# Reading side-chain swaps in an antibody Fv against thioredoxin

The target is thioredoxin: MAILHITKENFEKEVLQSKEPVVVDFWASWCGPCKALAPILEEVDAELAGTVKVAKINIDEEEELAAQFRVMSIPTLLLFKNGEVVNKSVGLAPKEEVVAFAKF

The starting Fv, with its heavy chain (HC) and light chain (LC) each numbered sequentially: VH: QVQLVQSGAEVKKPGASVKVSCKAFGYLFEFYSIHWVRQAPGQGLEWVGWIDPESGNTNYAQKFQGRVTMTRDTSISTAYMELSRLRSDDTAVYYCARLNPYRSAFDIWGQGTMVTVSS VL: DIQMTQSPSSVSASVGDRVTIACRASESVGNLLNWYQQRPGKAPQLLIYAASRLQSGVPSRFSGSGSGTDFTLTINSLQPEDFATYYCQQSTSSSLTFGGGTKLEIK

Backbone model:
């Protein structure tokens, strides 16, 4: 499945009310490490399909969400389970670390 | 299960200090701010202040400036509130509560810690 | 600090009644107004956030309305478990404040 793009309009439904854990990538188009992480997230999404969702928030488009979740640097991954933030990772990481993060 | 568990009841004399702990379970402790709210017997809720567990930054209600210190230990997911120079009118149940940043509301509360100040 | 004033301070009502509780802020809080229920001997629990949004698991007989300075909590068809104290709380500033509370008692 394609990685879902999150806005303030669908955040509650797609992230907070999700029955599956959700890995949320906070990114921006000007961010080099975010661009390097993107293909890794596509692989993680494919590998974990059906058990973990992968979603993205563009911080330039969703400044309020980024502020509410205290995103100070990018890329930042947050893991949501049952509407709760349970894990956080800042910076570029290899696929195996992102998979471990998603399964935390 | 997401919960906050507080330390047990305390009895203190005027002039002493008390330190109440609040241990978090089931979420990333440093991600959510912890607020302290007290309630004197038969009275309403009074906000005392908050701590950002990630940075350790605090903000205290003006009434408590100079008497309250809020700290945390992220390695054990625990926040603390210390109130000094206790008076009889500090007798209250002290709650810790987590602020949900999306809702801007206290969505998880500790069970409360009774602090009794008597001569 | 923003002063929060609740009225009435207490109300007696019967099971099945409709009750309204008012909360007024000394300056505008937009929609950043929350309502909590506190049963005797228990910690407060979140009922309503953002003036009108029900917290998960809260029965639909509870509703909130208002914006700016004037807010209302309404309980339709009171149940025995609703006899408690209700607090409003503003979350717009670095110094959060609660209303004085409204005690709802069985008649």
């Amino acid at each position: 499945m394609a990685i879902l793009h999150i806005t303030k309009e669908n955040f509650e439904k797609e992230v907070l009310q999700s029955k599956e854990p959700v890995v949320v990538d906070f990114w921006a188009s000007w961010c080099g490490p975010c661009k390097a992480l993107a293909p890794i997230l596509e692989e993680v999404d494919a590998e974990l399909a059906g058990t973990v969702k992968v979603a993205k928030i563009n911080i330039d488009e969703e400044e309020e969400l980024a502020a509410q979740f205290r995103v100070m640097s990018i890329p930042t991954l947050l893991l949501f389970k049952n509407g709760e933030v349970v894990n956080k990772s800042v910076g570029l990481a290899p696929k195996e670390e992102v998979v471990a993060f998603a399964k935390f | 299960q997401v919960q906050l568990v507080q330390s047990g009841a305390e009895v203190k004399k005027p002039g002493a200090s008390v330190k109440v702990s609040c241990k978090a379970f089931g979420y990333l402790f440093e991600f959510y701010s912890i607020h302290w709210v007290r309630q004197a017997p038969g009275q309403g809720l009074e906000w005392v202040g908050w701590i950002d567990p990630e940075s350790g930054n605090t903000n205290y209600a003006q009434k408590f400036q100079g008497r309250v210190t809020m700290t945390r230990d992220t390695s054990i997911s625990t926040a603390y509130m210390e109130l000094s120079r206790l008076r009889s009118d500090d007798t209250a149940v002290y709650y810790c509560a987590r602020l949900n940043p999306y809702r801007s509301a206290f969505d998880i509360w500790g069970q409360g810690t009774m602090v009794t100040v008597s001569s | 600090d923003i002063q929060m004033t609740q009225s009435p301070s207490s109300v007696s009502a019967s099971v099945g009644d409709r009750v309204t509780i008012a909360c007024r802020a000394s300056e505008s809080v937009g929609n950043l107004l929350n309502w909590y229920q506190q049963r005797p001997g228990k910690a407060p629990q979140l009922l309503i956030y953002a003036a009108s949004r029900l917290q998960s698991g809260v029965p639909s007989r509870f509703s909130g309305s208002g914006s700016g300075t004037d807010f209302t909590l309404t309980i339709n068809s009171l149940q025995p478990e609703d006899f408690a104290t209700y607090y409003c709380q503003q979350s717009t500033s670095s110094s959060l404040t609660f209303g004085g509370g409204t005690k709802l008692e069985i008649k």

Every structure and every change in binding here is computed, and none is measured.

## HC tyrosine 102 to alanine

Suppose HC tyrosine 102 becomes alanine. Would the variant bind more poorly than its parent, the best design so far?

Prediction: Yes, far more poorly.

In CDR-H3, Tyr102 rests against the target's Phe11, Leu16, Leu65 and Phe69, a hydrophobic patch on its helices. Alanine's methyl group is probably too small to cover that surface, and the variant has no reliable modelled placement. The starting design remains the parent.

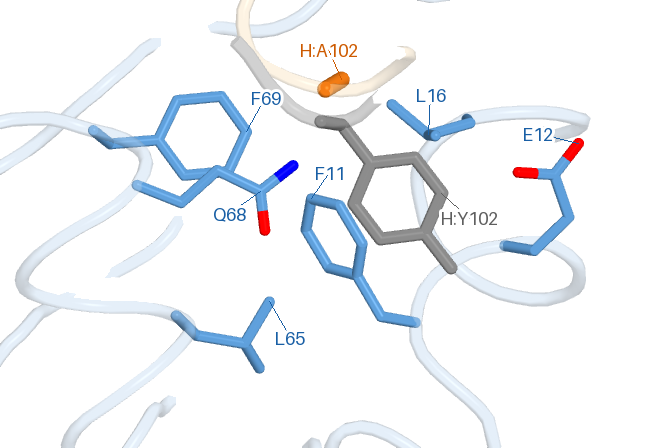
HC tyrosine 102 (gray) to alanine (orange), with target Phe11, Leu16, Leu65 and Phe69 among the residues in blue. These views use one predicted model apiece and draw its polar contacts as dashes; the text goes by what most predictions agree on, which may be fewer bonds.

## HC leucine 28 to tryptophan

Is the HC leucine 28 to tryptophan variant a poorer binder than the parent?

Prediction: Yes, a much poorer one.

Leu28 in CDR-H1 lies along target Val85, Val86 and Asn87, and its backbone hydrogen-bonds to that of Val85. With tryptophan, the binding geometry is uncertain. The bulky indole may keep the backbones from meeting. Leucine stays.

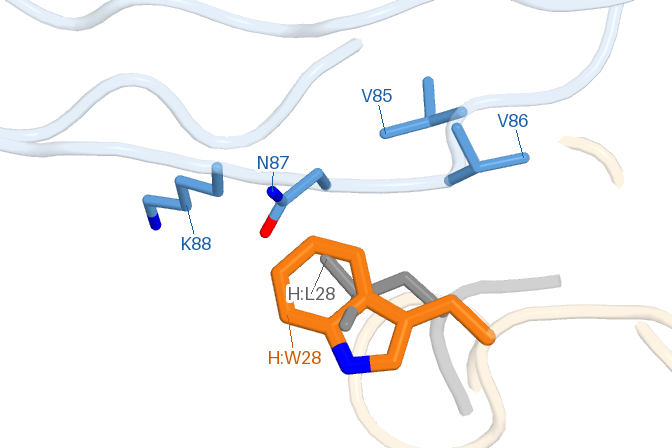
HC leucine 28 to tryptophan, beside target Val85 through Lys88.

## HC tyrosine 27 to serine

Which way does affinity move with HC tyrosine 27 to serine?

Prediction: Nowhere; it stays about level.

Tyr27 in CDR-H1 only grazes target Glu84, Val85 and Val86, as does serine, so the ring seems to contribute little. HC Tyr32 gains a hydrogen bond to target Glu84, without a net predicted benefit. The parent is kept.

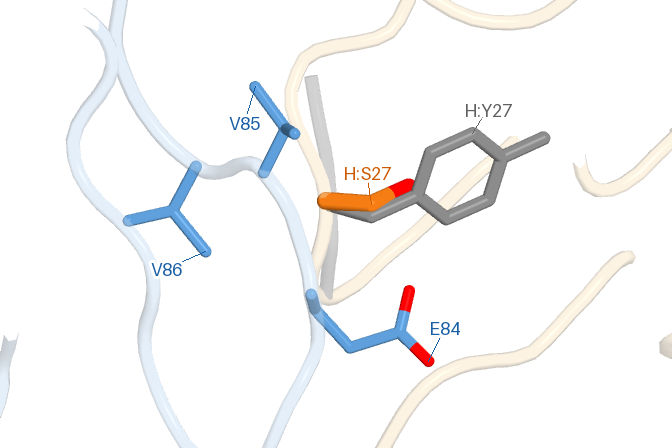
HC tyrosine 27 to serine, near target Glu84, Val85 and Val86.

## HC aspartate 52 to leucine and arginine 103 to serine

Is the joint effect of HC aspartate 52 to leucine and HC arginine 103 to serine positive, negative or null?

Prediction: Strongly negative.

Asp52 in CDR-H2 forms a salt bridge with target Arg70, and Arg103 in CDR-H3 forms one with target Glu12. Neutral side chains cannot keep these pairings, and no dependable complex emerges. Either swap could be responsible, and both are dropped.

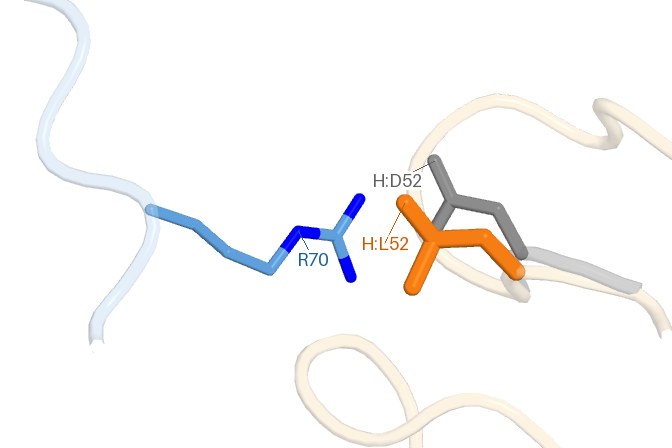
HC aspartate 52 to leucine near target Arg70, overlaid on the parent's pose.

## HC tyrosine 32 to arginine

Is swapping HC tyrosine 32 to arginine worth it?

Prediction: Probably not; binding is expected to fall sharply.

Tyr32 in CDR-H1 leans on target Val85 and hydrogen-bonds to its backbone. Arginine might seem suited to nearby target Glu84, but the variant cannot be placed with confidence. A flexible, charged chain is probably a poor substitute for a rigid ring holding a hydroxyl in position. Tyrosine stays.

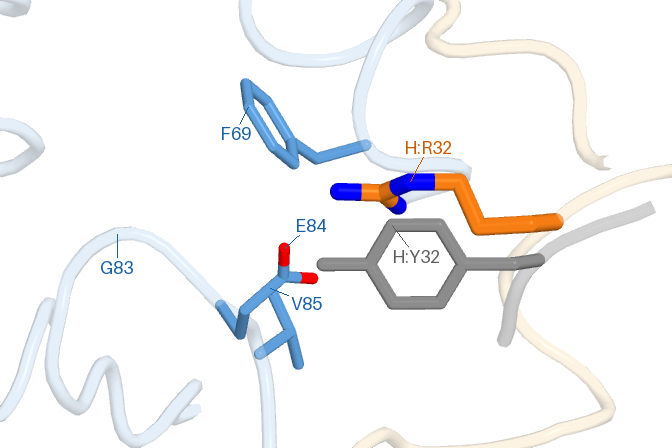
HC tyrosine 32 to arginine, with target Phe69, Gly83, Glu84 and Val85.

## HC tyrosine 32 to asparagine and aspartate 52 to tyrosine

Suppose HC tyrosine 32 becomes asparagine and HC aspartate 52 becomes tyrosine. Would binding be poorer?

Prediction: Yes, far poorer.

Asparagine is likely too short to reproduce tyrosine's hold on target Val85, while Tyr52 offers target Arg70 bulk in place of a negative charge. The new contacts are unresolved, and the two effects cannot be separated. Neither swap is kept.

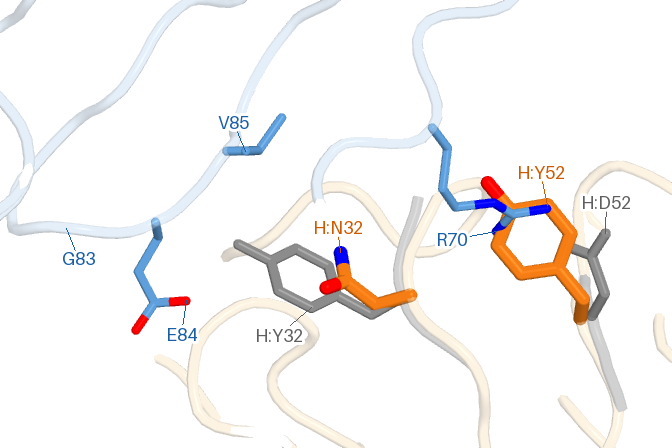
HC tyrosine 32 to asparagine and aspartate 52 to tyrosine, on the parent's pose, with target Arg70, Glu84 and Val85.

## HC phenylalanine 31 to serine

Is the HC phenylalanine 31 to serine variant a poorer binder than the parent?

Prediction: Yes, by a wide margin.

Phe31 in CDR-H1 nestles against target Phe69, Leu78 and Val85, and its backbone hydrogen-bonds to target Arg70. The variant has no convincing bound arrangement. Serine's polar hydroxyl may be unwelcome among these greasy side chains. The parent stands.

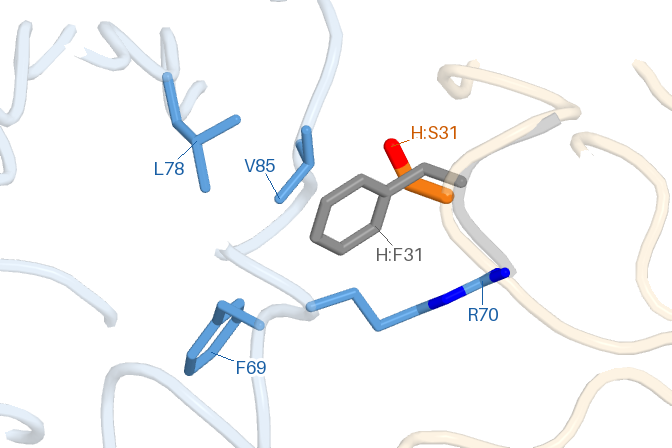
HC phenylalanine 31 to serine, on the parent's pose, with target Phe69, Arg70, Leu78 and Val85.

## HC leucine 28 to aspartate

Which way does affinity move with HC leucine 28 to aspartate?

Prediction: Steeply downward.

Leucine gives target Val85 and Val86 a nonpolar neighbor. Aspartate would presumably have to shed water to lie there, which is costly for a carboxylate, though its placement is uncertain. The swap is discarded.

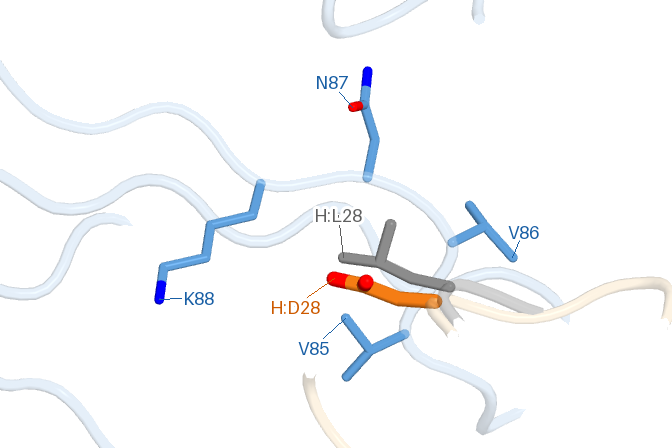
HC leucine 28 to aspartate, on the parent's pose, along target Val85 through Lys88.

## HC tyrosine 32 to valine

Is the effect of HC tyrosine 32 to valine on affinity positive, negative or null?

Prediction: Negative.

Valine is hydrophobic, but lacks tyrosine's reach and its hydrogen bond to the backbone of target Val85. The predicted loss is milder than with arginine, perhaps because no charge is introduced, but there is no trustworthy geometry to check. Tyr32 remains.

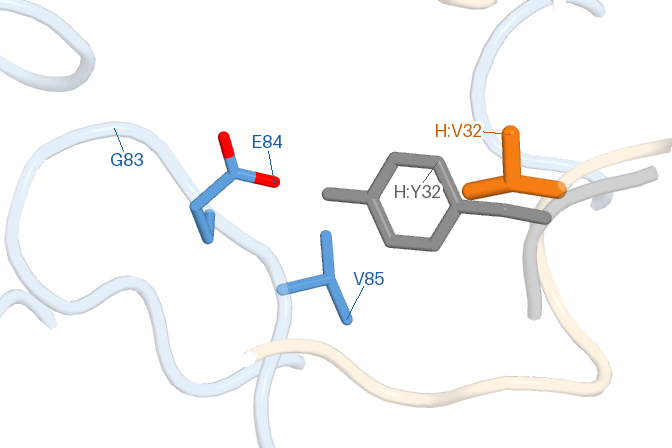
HC tyrosine 32 to valine, beside target Gly83, Glu84 and Val85.

## HC proline 101 to glutamine

Would HC proline 101 to glutamine be worth making?

Prediction: Probably not; a large drop in binding is expected.

Pro101 only brushes target Gln68 and Phe69, and the variant's contacts are unclear, so contacts do not explain this result. Proline restricts the backbone and may shape CDR-H3 to present HC Tyr102. It is retained.

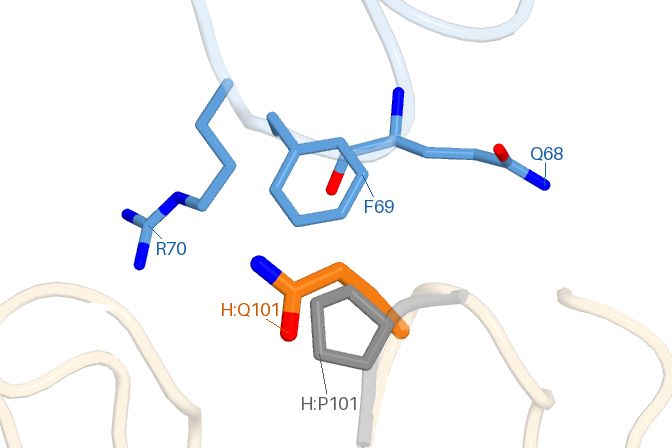
HC proline 101 to glutamine, on the parent's pose, near target Gln68, Phe69 and Arg70.

## HC aspartate 52 to glutamine

Suppose HC aspartate 52 becomes glutamine. Would this make a poorer binder?

Prediction: Yes, a poorer one.

Glutamine can form hydrogen bonds, but cannot replace the salt bridge to target Arg70. Although the modelled complex is unreliable, this lone swap suggests that polarity without charge is insufficient here. Asp52 stays.

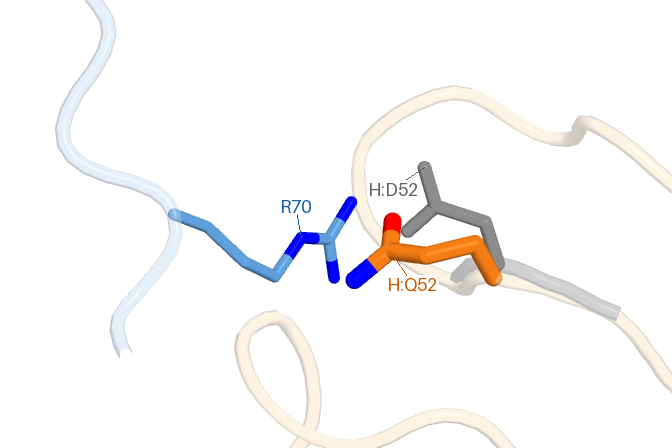
HC aspartate 52 to glutamine, on the parent's pose, beside target Arg70.

## HC serine 33 to aspartate

Is the HC serine 33 to aspartate variant a poorer binder than the parent?

Prediction: No, it is a better binder.

Ser33 in CDR-H1 has no lasting target contact, whereas Asp33 forms a salt bridge with target Arg70. HC Glu54 gives up its own bridge to that arginine, and HC Leu28 gains contact with target Lys88. Asp33 may simply be better placed than Glu54 to meet the positive charge. This variant becomes the parent.

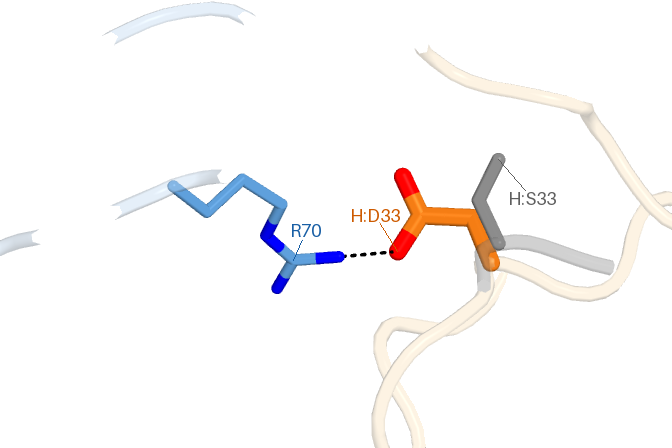
HC serine 33 to aspartate, beside target Arg70.

## HC leucine 28 to asparagine and LC tyrosine 49 to tryptophan

Which way does affinity move with HC leucine 28 to asparagine plus LC tyrosine 49 to tryptophan?

Prediction: Far downward.

HC Leu28 now lines the target strand from Val85 to Lys88, while the framework residue LC Tyr49 hardly reaches target Glu12. The variant finds no well-defined placement. Earlier swaps at HC 28 cast suspicion on the polar asparagine, but this pair alone cannot assign blame. The parent is unchanged.

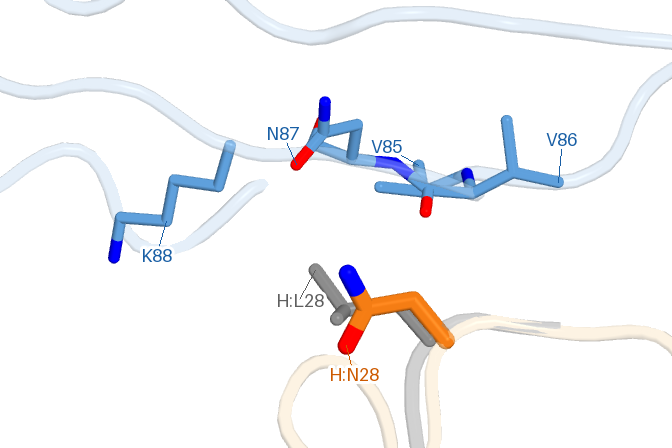
HC leucine 28 to asparagine, on the parent's pose, along target Val85 through Lys88.

## HC phenylalanine 31 to alanine and phenylalanine 106 to leucine

Is the combined effect of HC phenylalanine 31 to alanine and HC phenylalanine 106 to leucine positive, negative or null?

Prediction: Positive.

Ala31 lets go of target Phe69 and Leu78, still touches Val85, and makes a backbone hydrogen bond to Arg70. HC Pro101 takes over contact with target Phe69 from HC Tyr102. Position 106 in CDR-H3 has no consistent target contact before or after.

Why does alanine fare differently from serine at 31? Its nonpolar methyl may suit the surface, or HC Leu106 or the inherited Asp33 may compensate for the missing ring. Neither swap earns separate credit, and both enter the parent.

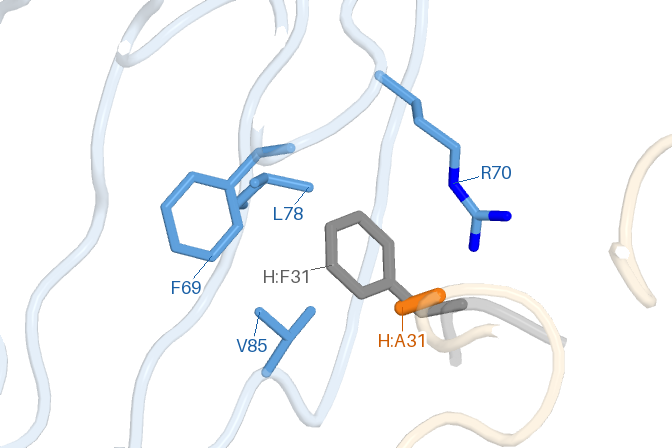
HC phenylalanine 31 to alanine, with target Phe69, Arg70, Leu78 and Val85.

## LC tyrosine 49 to tryptophan

Is LC tyrosine 49 to tryptophan worth making by itself?

Prediction: Probably, yes; a gain in binding is expected.

Tyrosine's faint contact with target Glu12 disappears and tryptophan makes no persistent replacement, so contacts leave the gain unexplained. The result does point to HC Asn28 as the trouble in the earlier pair, although the parent has since changed. Trp49 is carried forward.

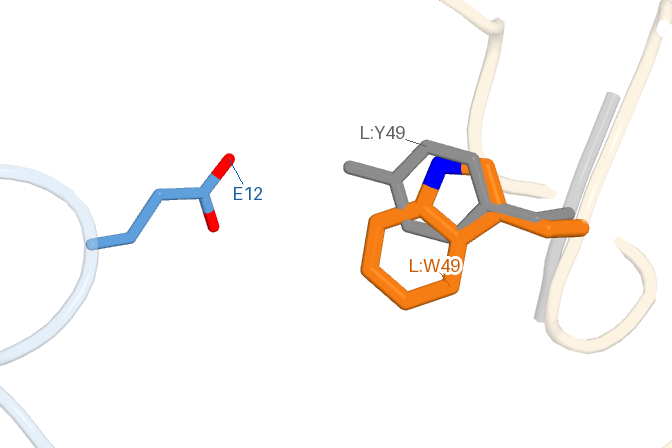
LC tyrosine 49 to tryptophan, near target Glu12.

## HC serine 104 to arginine

Suppose HC serine 104 becomes arginine. Would the Fv be a poorer binder?

Prediction: No, a better one.

Neither residue at this CDR-H3 position steadily engages the target, so no direct contact accounts for the result. Longer-range attraction to acidic target residues is one possibility, and altered loop shape is another. Arg104 joins the parent.

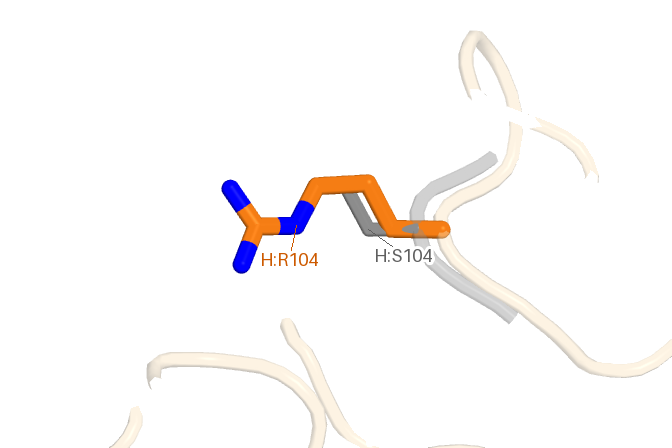
HC serine 104 to arginine, with no target residue close enough to draw.

## HC tyrosine 102 to arginine and LC arginine 53 to glycine

Is the variant with HC tyrosine 102 to arginine and LC arginine 53 to glycine a poorer binder than the parent?

Prediction: Yes, a far poorer one.

HC Tyr102 covers target Phe11, Glu12, Leu16 and Leu65 and hydrogen-bonds to Glu12. Arginine keeps Phe11, reaches Gln68 and forms a salt bridge with Glu12, but abandons the leucines. In CDR-L2, glycine removes LC Arg53's bridge to target Glu12.

HC Arg103 also gains a bridge to that glutamate, and HC Pro101 meets target Gln68. The new contacts apparently cannot repay what is lost, though each swap's share is unknown. Both are rejected.

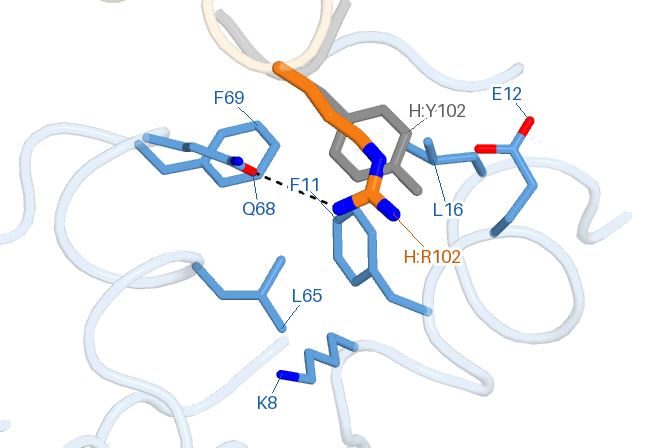
HC tyrosine 102 to arginine, with target Phe11, Glu12, Leu16, Leu65 and Gln68.

## The resulting design

The best design overall is: VH: QVQLVQSGAEVKKPGASVKVSCKAFGYLFEAYDIHWVRQAPGQGLEWVGWIDPESGNTNYAQKFQGRVTMTRDTSISTAYMELSRLRSDDTAVYYCARLNPYRRALDIWGQGTMVTVSS VL: DIQMTQSPSSVSASVGDRVTIACRASESVGNLLNWYQQRPGKAPQLLIWAASRLQSGVPSRFSGSGSGTDFTLTINSLQPEDFATYYCQQSTSSSLTFGGGTKLEIK

It carries HC Ala31, Asp33, Arg104 and Leu106, together with LC Trp49. It is predicted to bind far better than the start, and its interface is modelled with confidence.

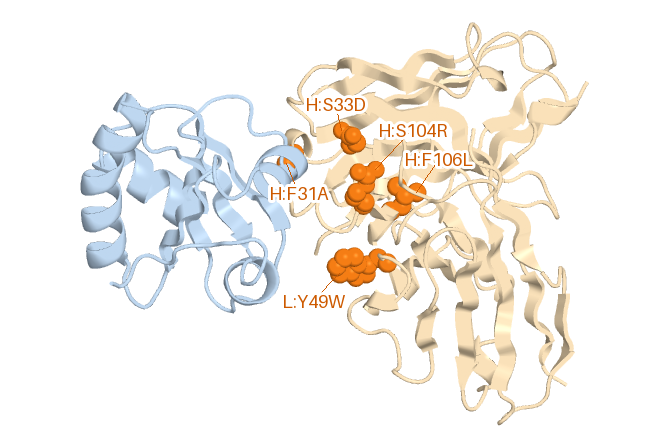
The final complex, with thioredoxin pale blue, the Fv pale orange and the changed side chains as orange spheres.

## What thioredoxin wants from a binder

Along the target strand around Val85, the predictions favor a medium-sized aliphatic side chain at HC 28 and tyrosine at HC 32, each combining close packing with a hydrogen bond to the target backbone. Over the helical patch of target Phe11, Leu16 and Leu65, they favor the aromatic HC Tyr102, with HC Pro101 beside it against target Phe69.

For target Arg70, they favor aspartates at HC 33 and 52. Other modelled salt bridges, never tested singly, join HC Glu54 to target Lys88, HC Arg98 to target Glu84, and LC Arg53 to target Glu12. LC Trp49 and HC Arg104 are favored without steady contact, and HC 31 can be alanine, at least alongside HC Asp33 and Leu106.

The predictions argue against polar or very bulky residues at HC 28, serine at HC 31 in the starting context, loss of the charge at HC 52, and removal of the rings at HC 32, 101 and 102.